Interviewer: The target is a DUF2383 domain-containing protein from Arenibacter: METDRGIWITRLDDLLCEVISSKEAYSKLSLTEDIPLKRQFFKEQAEQRLDFEQILSDEIIAVKEGGVFKRKKEGACIFDNVAEKVNSTGLTSIEVDRLILQREQDLIRKYQEVLNYENIPDATNAILQSQAEDINDIAQKLILELNLEENNF

The starting minibinder is: NKRKRLLKMLKKIKKYILQKYLSLEEYLKKREKEFRKKGISDEEINRFINYEKRRVRRPLKWADEEYQILKEILKKV

Backbone model:
């Protein structure tokens, strides 16, 4: 009777994979960034994604009655290999901001896909909406910074 | 020029974040009431409320930390 339950629960596992990937990317970037404000930004996002991971894990445990599936494949998540790309290709600060903005916008779309399911419990829905809004705030911050860089010319 | 631009950017970020989370607190009180009317468990409500309390405080903490870093940078200029 709950065939839709199996589908959106699988999508929560996918979101958890995405969140863990973003946490790891930001953590790695914070270790190699020399610009103090940018290093702090990466640290902040890593802290945020760790908290997303913890609460999302708790939600999955609650809805699965204790079962947690973790499906993680290299290159399958939006933030996979972002830190390696930044560190190995010599991207400018602006190019890094554009890359991160695109990946955050992709992550927002993943959240919206899950939020489109009608039978998600209300508390789970509210937590996902809050996380998506936090990610959108980061995207807006990056847009503002990129606009300032472009308008200086 | 650079100093003025960095201070303006920080001010906009703080204002944007603070404004957004003040309205969220009012919304959260409304959502808690709605959850209780639907019979949502205290455990689920508490998970949501505890998460939201941490969530609201993080960007204010971060803005303060960024501001201190910016002040140190501006001392060197």
């Amino acid at each position: 009777m709950e065939t839709d339950r199996g589908i959106w629960i699988t999508r929560l596992d996918d979101l958890l994979c995405e969140v863990i990937s973003s946490k790891e990317a930001y953590s790695k970037l914070s270790l190699t960034e020399d610009i103090p404000l940018k290093r702090q930004f990466f640290k902040e996002q890593a802290e945020q994604r760790l908290d997303f991971e913890q609460i999302l894990s708790d939600e999955i445990i609650a809805v699965k009655e204790g079962g947690v599936f973790k499906r993680k494949k290299e290159g399958a998540c939006i933030f996979d290999n972002v830190a390696e790309k930044v560190n190995s290709t010599g991207l400018t600060s602006i190019e890094v901001d554009r890359l991160i903005l695109q990946r955050e916008q992709d992550l927002i779309r993943k959240y919206q896909e899950v939020l489109n399911y009608e039978n998600i419990p209300d508390a789970t829905n509210a937590i996902l909406q809050s996380q998506a809004e936090d990610i959108n705030d980061i995207a807006q911050k990056l847009i503002l910074e990129l606009n300032l860089e472009e308008n200086n010319f | 020029n650079k100093r003025k631009r960095l201070l303006k950017m920080l001010k906009k970020i703080k204002k944007y974040i603070l404004q957004k989370y003040l309205s969220l607190e009012e919304y959260l009180k409304k959502r808690e009431k709605e959850f209780r009317k639907k019979g949502i468990s205290d455990e689920e409500i508490n998970r949501f409320i505890n998460y939201e309390k941490r969530r609201v405080r993080r960007p204010l903490k971060w803005a303060d930390e960024e501001y201190q870093i910016l002040k140190e940078i501006l001392k060197k200029v």

Where do they meet?

Designer: The binder's second helix lies across an acid-rich, mostly helical site spanning target P36 to A62 and P121 to D134. Every structure and binding verdict here is computed rather than measured.

Interviewer: Binder E52 hydrogen-bonds to target S130, I69 packs against target P36, L37 and Q40, and L70 grazes target L37. What would you expect from E52->N/I69->Y/L70->V?

Designer: Expect much weaker binding. No reliable pose emerges, so blame is hard to assign.

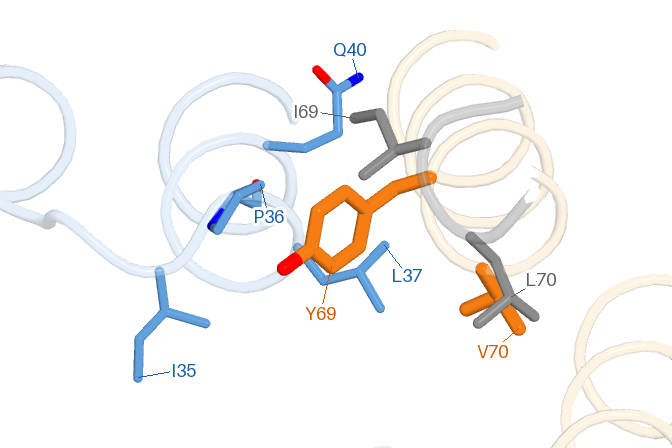
I69->Y/L70->V overlaid on the earlier pose near target P36, L37 and Q40, with old side chains gray, new ones orange and target residues blue. Each close-up shows one of several predicted models, with close polar atoms joined by dashes; the text goes by what most predictions agree on, which may be fewer bonds.

Interviewer: Binder F35 touches target A123, and Y51 touches target D51, F52, I55, I127 and Q131. How does F35->L/Y51->V change predicted affinity?

Designer: It holds steady, and the incumbent, our best design so far, stays. L35 loses contact and V51 only brushes target I55, so neither ring seems essential here.

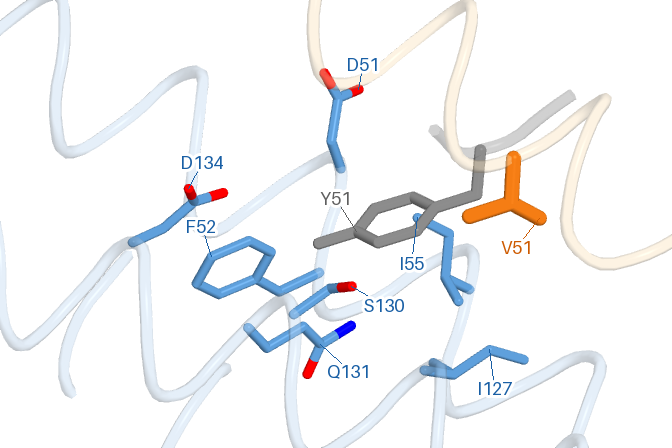
Y51->V near target F52, I55 and I127.

Interviewer: Binder M9 has no steady contact, R54 pairs with target D51, and W62 packs on target E44 and Q48 while hydrogen-bonding to E47. What's the verdict on M9->E/R54->K/W62->S?

Designer: Unfavorable: weaker predicted binding. K54 keeps the salt bridge, but S62 touches only target E44. Serine may be too short.

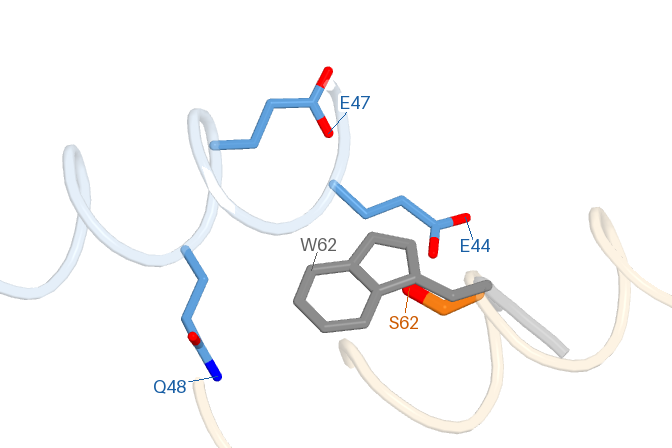
W62->S near target E44, E47 and Q48.

Interviewer: Binder L18, in the first helix, and I40, in the loop, make no steady contact. What would you expect from L18->A/I40->T?

Designer: Expect stronger binding, probably; this becomes the incumbent. T40 hydrogen-bonds to target D122, and binder E44 gains a bond to target A123's backbone. The new hydroxyl plausibly anchors the loop, though A18, still without contact, could contribute.

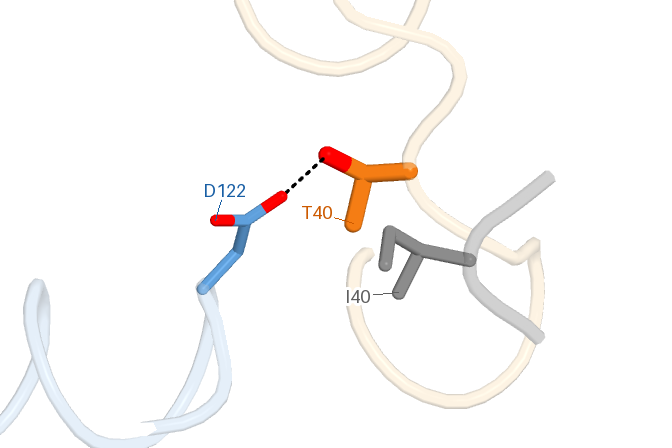
I40->T near target D122.

Interviewer: Binder E52 bonds to target S130, and E66 sits near the like charge of target E44. What does E52->R/E66->R do?

Designer: Predicted affinity falls sharply. R52 keeps the bond, but the pose shifts: R66 pairs with target E145, and binder R54 loses target D51. The new contacts apparently don't compensate.

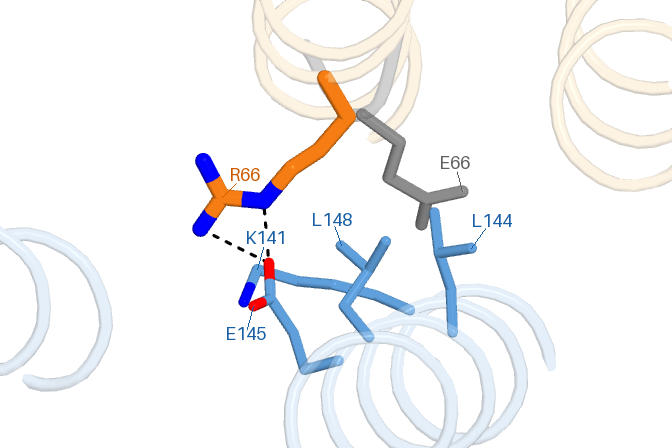
E66->R near target K141, L144 and E145, with the old binder overlaid on the new pose.

Interviewer: Binder E44 bonds to the backbone of target D122 and A123, and K61 pairs with target E47. Your verdict on E44->M/K61->N?

Designer: Unfavorable: far weaker predicted binding, with no dependable pose. Methionine's side chain cannot replace those backbone bonds, which may matter, but a salt bridge goes too.

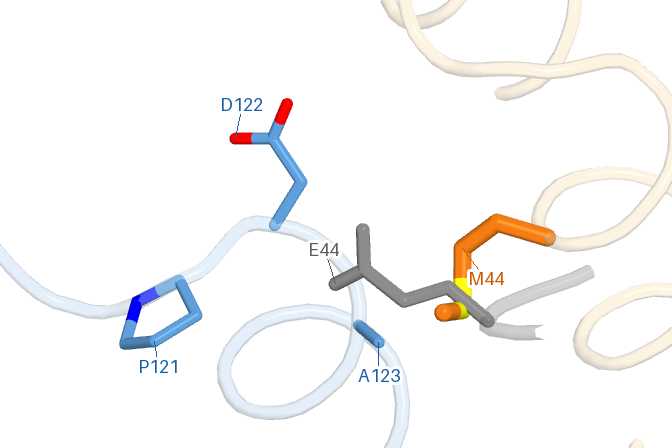
E44->M near target P121, D122 and A123.

Interviewer: Binder T40 bonds to target D122, while R55 contacts target S130 and pairs with E133 and D134. What would you expect from T40->A/R55->K?

Designer: Expect much weaker binding. K55 keeps target S130 and D134, but A40 loses contact and binder E44 loses its bond to target A123. I suspect the loop anchor, though neither mutation is isolated.

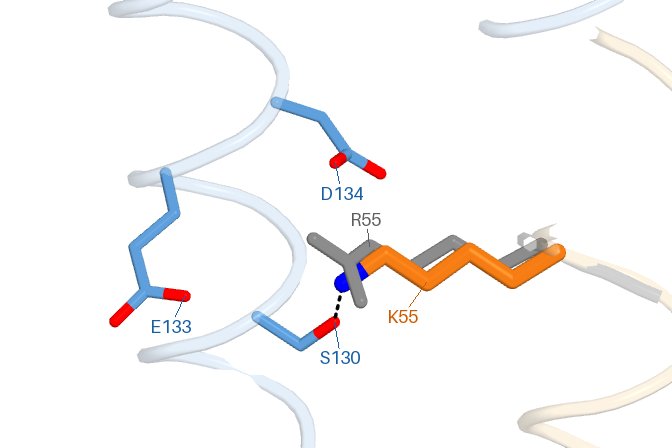
R55->K near target S130, E133 and D134.

Interviewer: Binder R55 has those same partners, W62 contacts target E44, E47 and Q48, and E66 is near target E44. How does R55->K/W62->Q/E66->R fare?

Designer: Predicted affinity drops steeply. K55 retains target D134, Q62 bonds to target E47 and E44's backbone, and R66 pairs with target E44. Binder R54 loses target D51, but the contacts hardly explain such a fall.

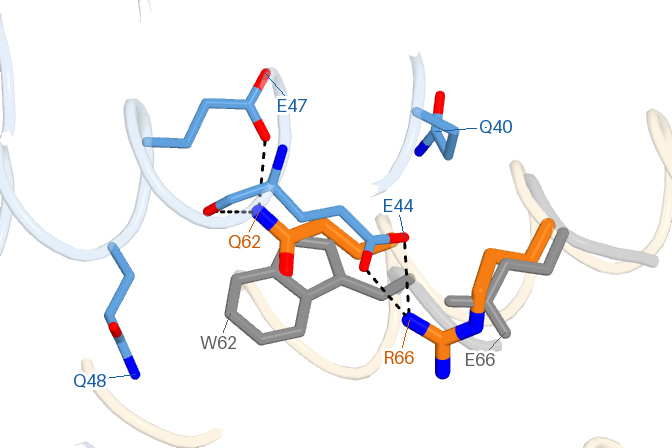
W62->Q/E66->R near target E44, E47 and Q48.

Interviewer: And the verdict on E52->R/W62->Q/E66->R, which instead replaces the glutamate bonded to target S130?

Designer: Unfavorable: weaker predicted binding. R52 keeps that bond, and Q62 and R66 make similar contacts again. Binder K61 loses target E47 and R58 stops packing on target D51, but the cause is unclear.

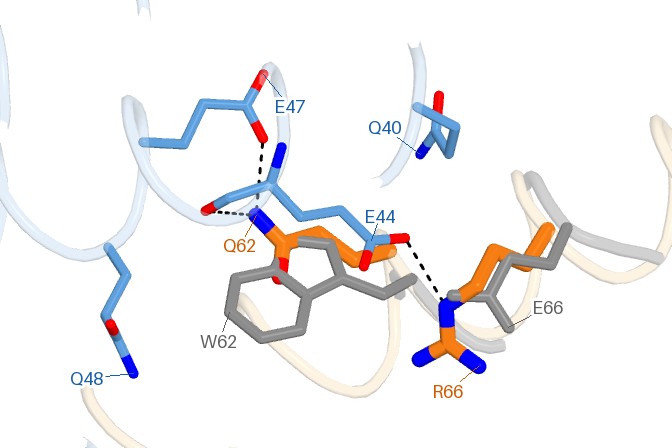
W62->Q/E66->R near target Q40, E44 and E47.

Interviewer: Binder E44 holds the backbone of target D122 and A123, and E52 holds target S130. What would you expect from E44->L/E52->L?

Designer: Expect far weaker binding, with no convincing pose. Leucine side chains cannot hydrogen-bond, so both polar attachments presumably go.

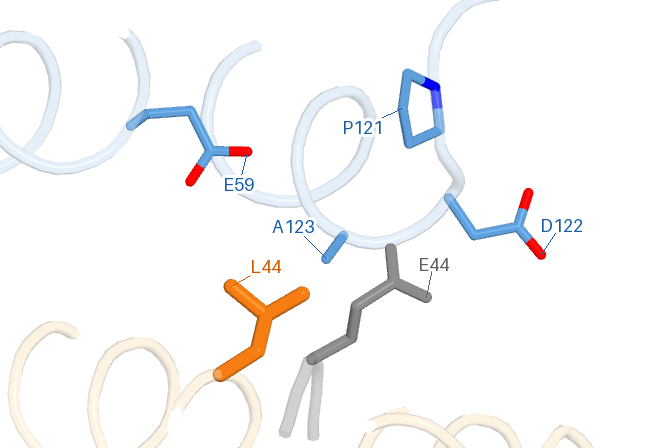
E44->L near target P121, D122 and A123.

Interviewer: Binder F48 rests on target A126, P59 has no steady contact, and W62 contacts target E44, E47 and Q48. What does F48->Y/P59->E/W62->Q do?

Designer: Predicted affinity rises, giving a new incumbent. Y48 keeps target A126, and Q62 bonds to target E47 and E44's backbone. Removing proline may regularize the helix, even though binder E59 lands near acidic target D134. No single mutation can take the credit.

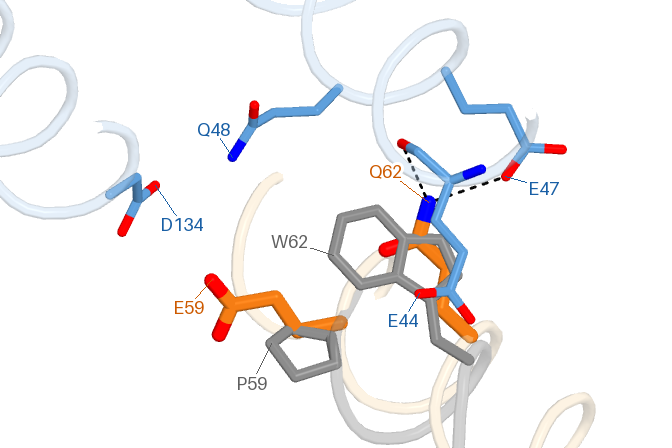
P59->E/W62->Q near target E44, E47, Q48 and D134.

Interviewer: Binder Y48 touches target A126, R58 packs on target E47 and Q48 and pairs with D51, and Q62 bonds to target E44 and E47. The verdict on Y48->W/R58->V/Q62->S?

Designer: Unfavorable: much weaker predicted binding. W48 keeps its contact, but V58 only packs on target D51 and S62 bonds only to target E44. Lost charge and reach probably hurt on this acidic surface.

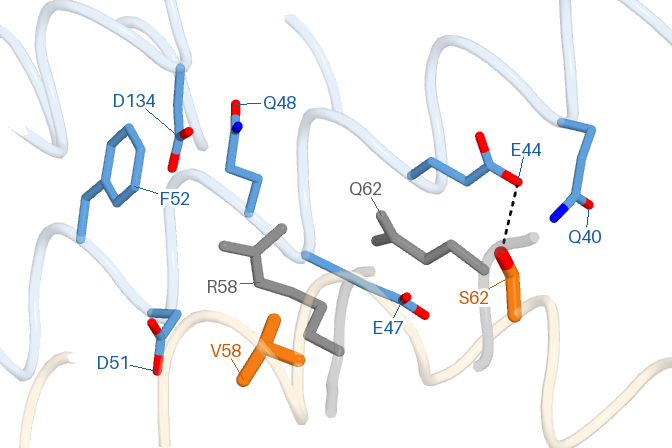
R58->V/Q62->S near target E44, E47, Q48 and D51.

Interviewer: Binder F35 lies against target D122 and A126, and Q62 bonds to target E44 and E47. What would you expect from F35->W/Q62->L?

Designer: Expect much weaker binding. W35 adds target A123, but L62 makes no steady contact, suggesting that position needs a hydrogen-bonding group.

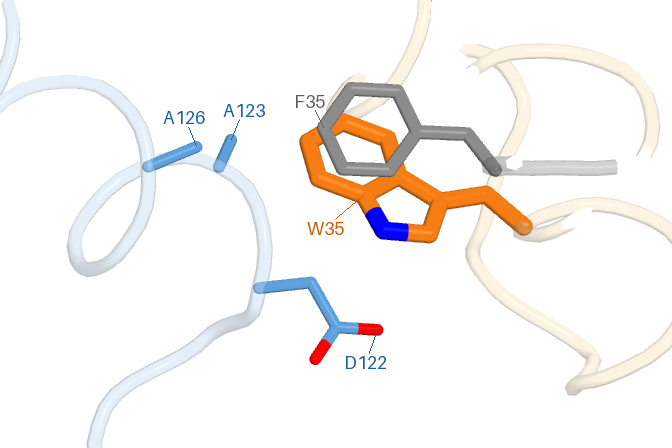
F35->W near target D122, A123 and A126.

Interviewer: Binder E66 touches target E44, I69 touches target L37 and Q40, and I73 touches target L37. What about E66->R/I69->V/I73->M?

Designer: Predicted affinity holds steady, so the incumbent stays. R66 pairs with target E44, while V69 and M73 both cover target P36 and L37. This end seems to accept different aliphatic shapes.

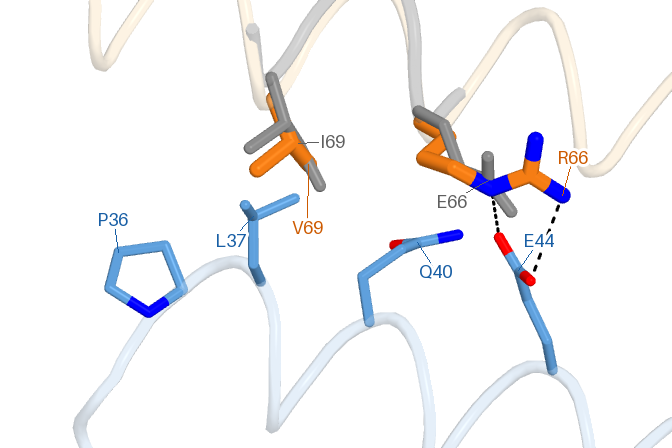
E66->R/I69->V near target P36, L37, Q40 and E44.

Interviewer: Binder Y51 packs on target I55, I127 and S130, while E65 bonds to target Q40 and pairs with K43. Your verdict on Y51->L/E65->K?

Designer: Unfavorable: far weaker predicted binding. L51 keeps both isoleucines, but K65 merely packs on target Q40. Since an earlier candidate tolerates V51, I lean toward blaming the charge reversal.

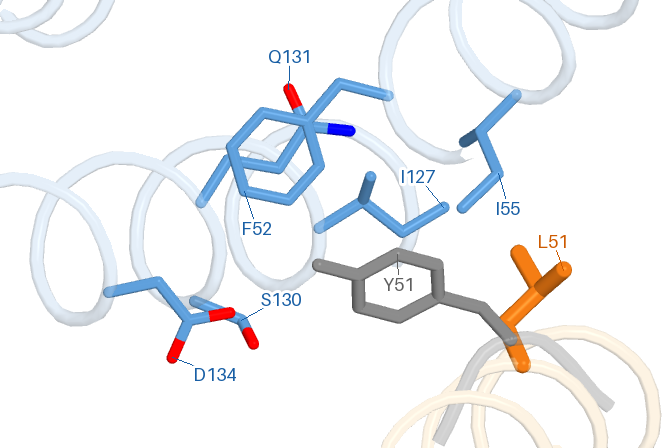
Y51->L near target I55, I127 and S130.

Interviewer: Binder E44 bonds to the backbone of target D122 and A123, and I69 touches target L37 and Q40. What would you expect from E44->M/I69->Y?

Designer: Expect much weaker binding. M44 only packs on target P121 and A123, Y69 trades target Q40 for P36, and binder T40 loses target D122. The loop anchor again looks important, though tyrosine may also fit poorly.

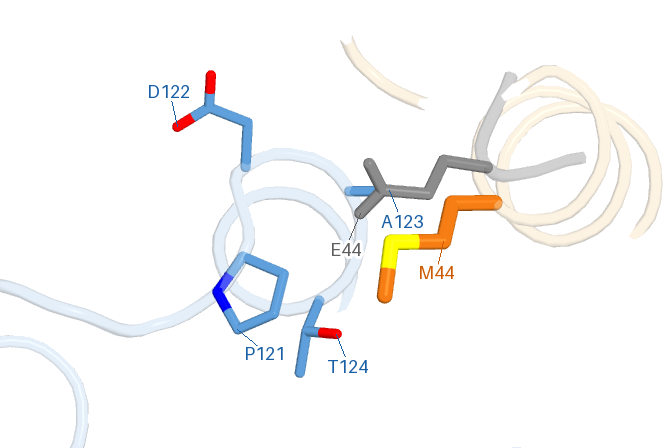
E44->M near target P121, D122 and A123.

Interviewer: Binder S23 has no steady contact, E52 and R55 bond to target S130, and R55 pairs with target D134. What does S23->T/E52->R/R55->K do?

Designer: Predicted affinity rises, and this candidate takes over. T23 makes no steady contact, R52 keeps target S130, and K55 keeps D134. Binder Y48 gains target I127, and Y51 bonds to target S130. Those gains may help, but R52 and K55 each appear in losing candidates, so context seems to matter.

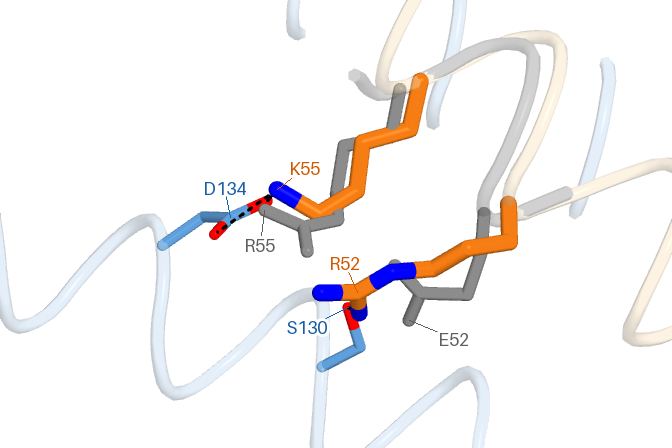
E52->R/R55->K near target S130 and D134.

Interviewer: Which design is best overall?

Designer: That one, predicted to bind far better than the start. It carries L18->A/S23->T/I40->T/F48->Y/E52->R/R55->K/P59->E/W62->Q: NKRKRLLKMLKKIKKYIAQKYLTLEEYLKKREKEFRKKGTSDEEINRYINYRKRKVRRELKQADEEYQILKEILKKV

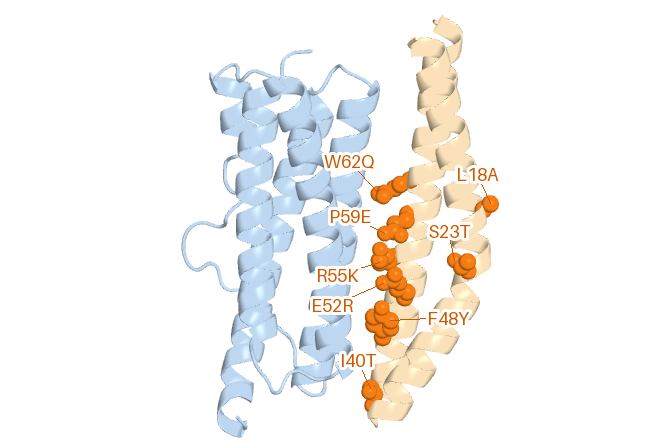
The final complex, target pale blue and binder pale orange, with side chains that differ from the start as orange spheres.

Interviewer: What does this target want from a binder?

Designer: The predictions favor binder T40 and E44 hydrogen-bonding around target D122 and A123, with positive side chains at binder 54, 55 and 58 facing target D51 and D134. They favor a long hydrogen-bonding residue such as glutamine at binder 62, and glutamate at 65 beside target Q40 and K43. Tyrosines at binder 48 and 51 cover target I127, and aliphatic residues at 69 and 73 cover target L37.

Though mutations always come in groups, the predictions argue against hydrophobic replacements at binder 44, serine or leucine at 62, valine at 58, lysine at 65 and tyrosine at 69. Nor is extra positive charge automatically useful: no candidate with binder R66 improves predicted binding.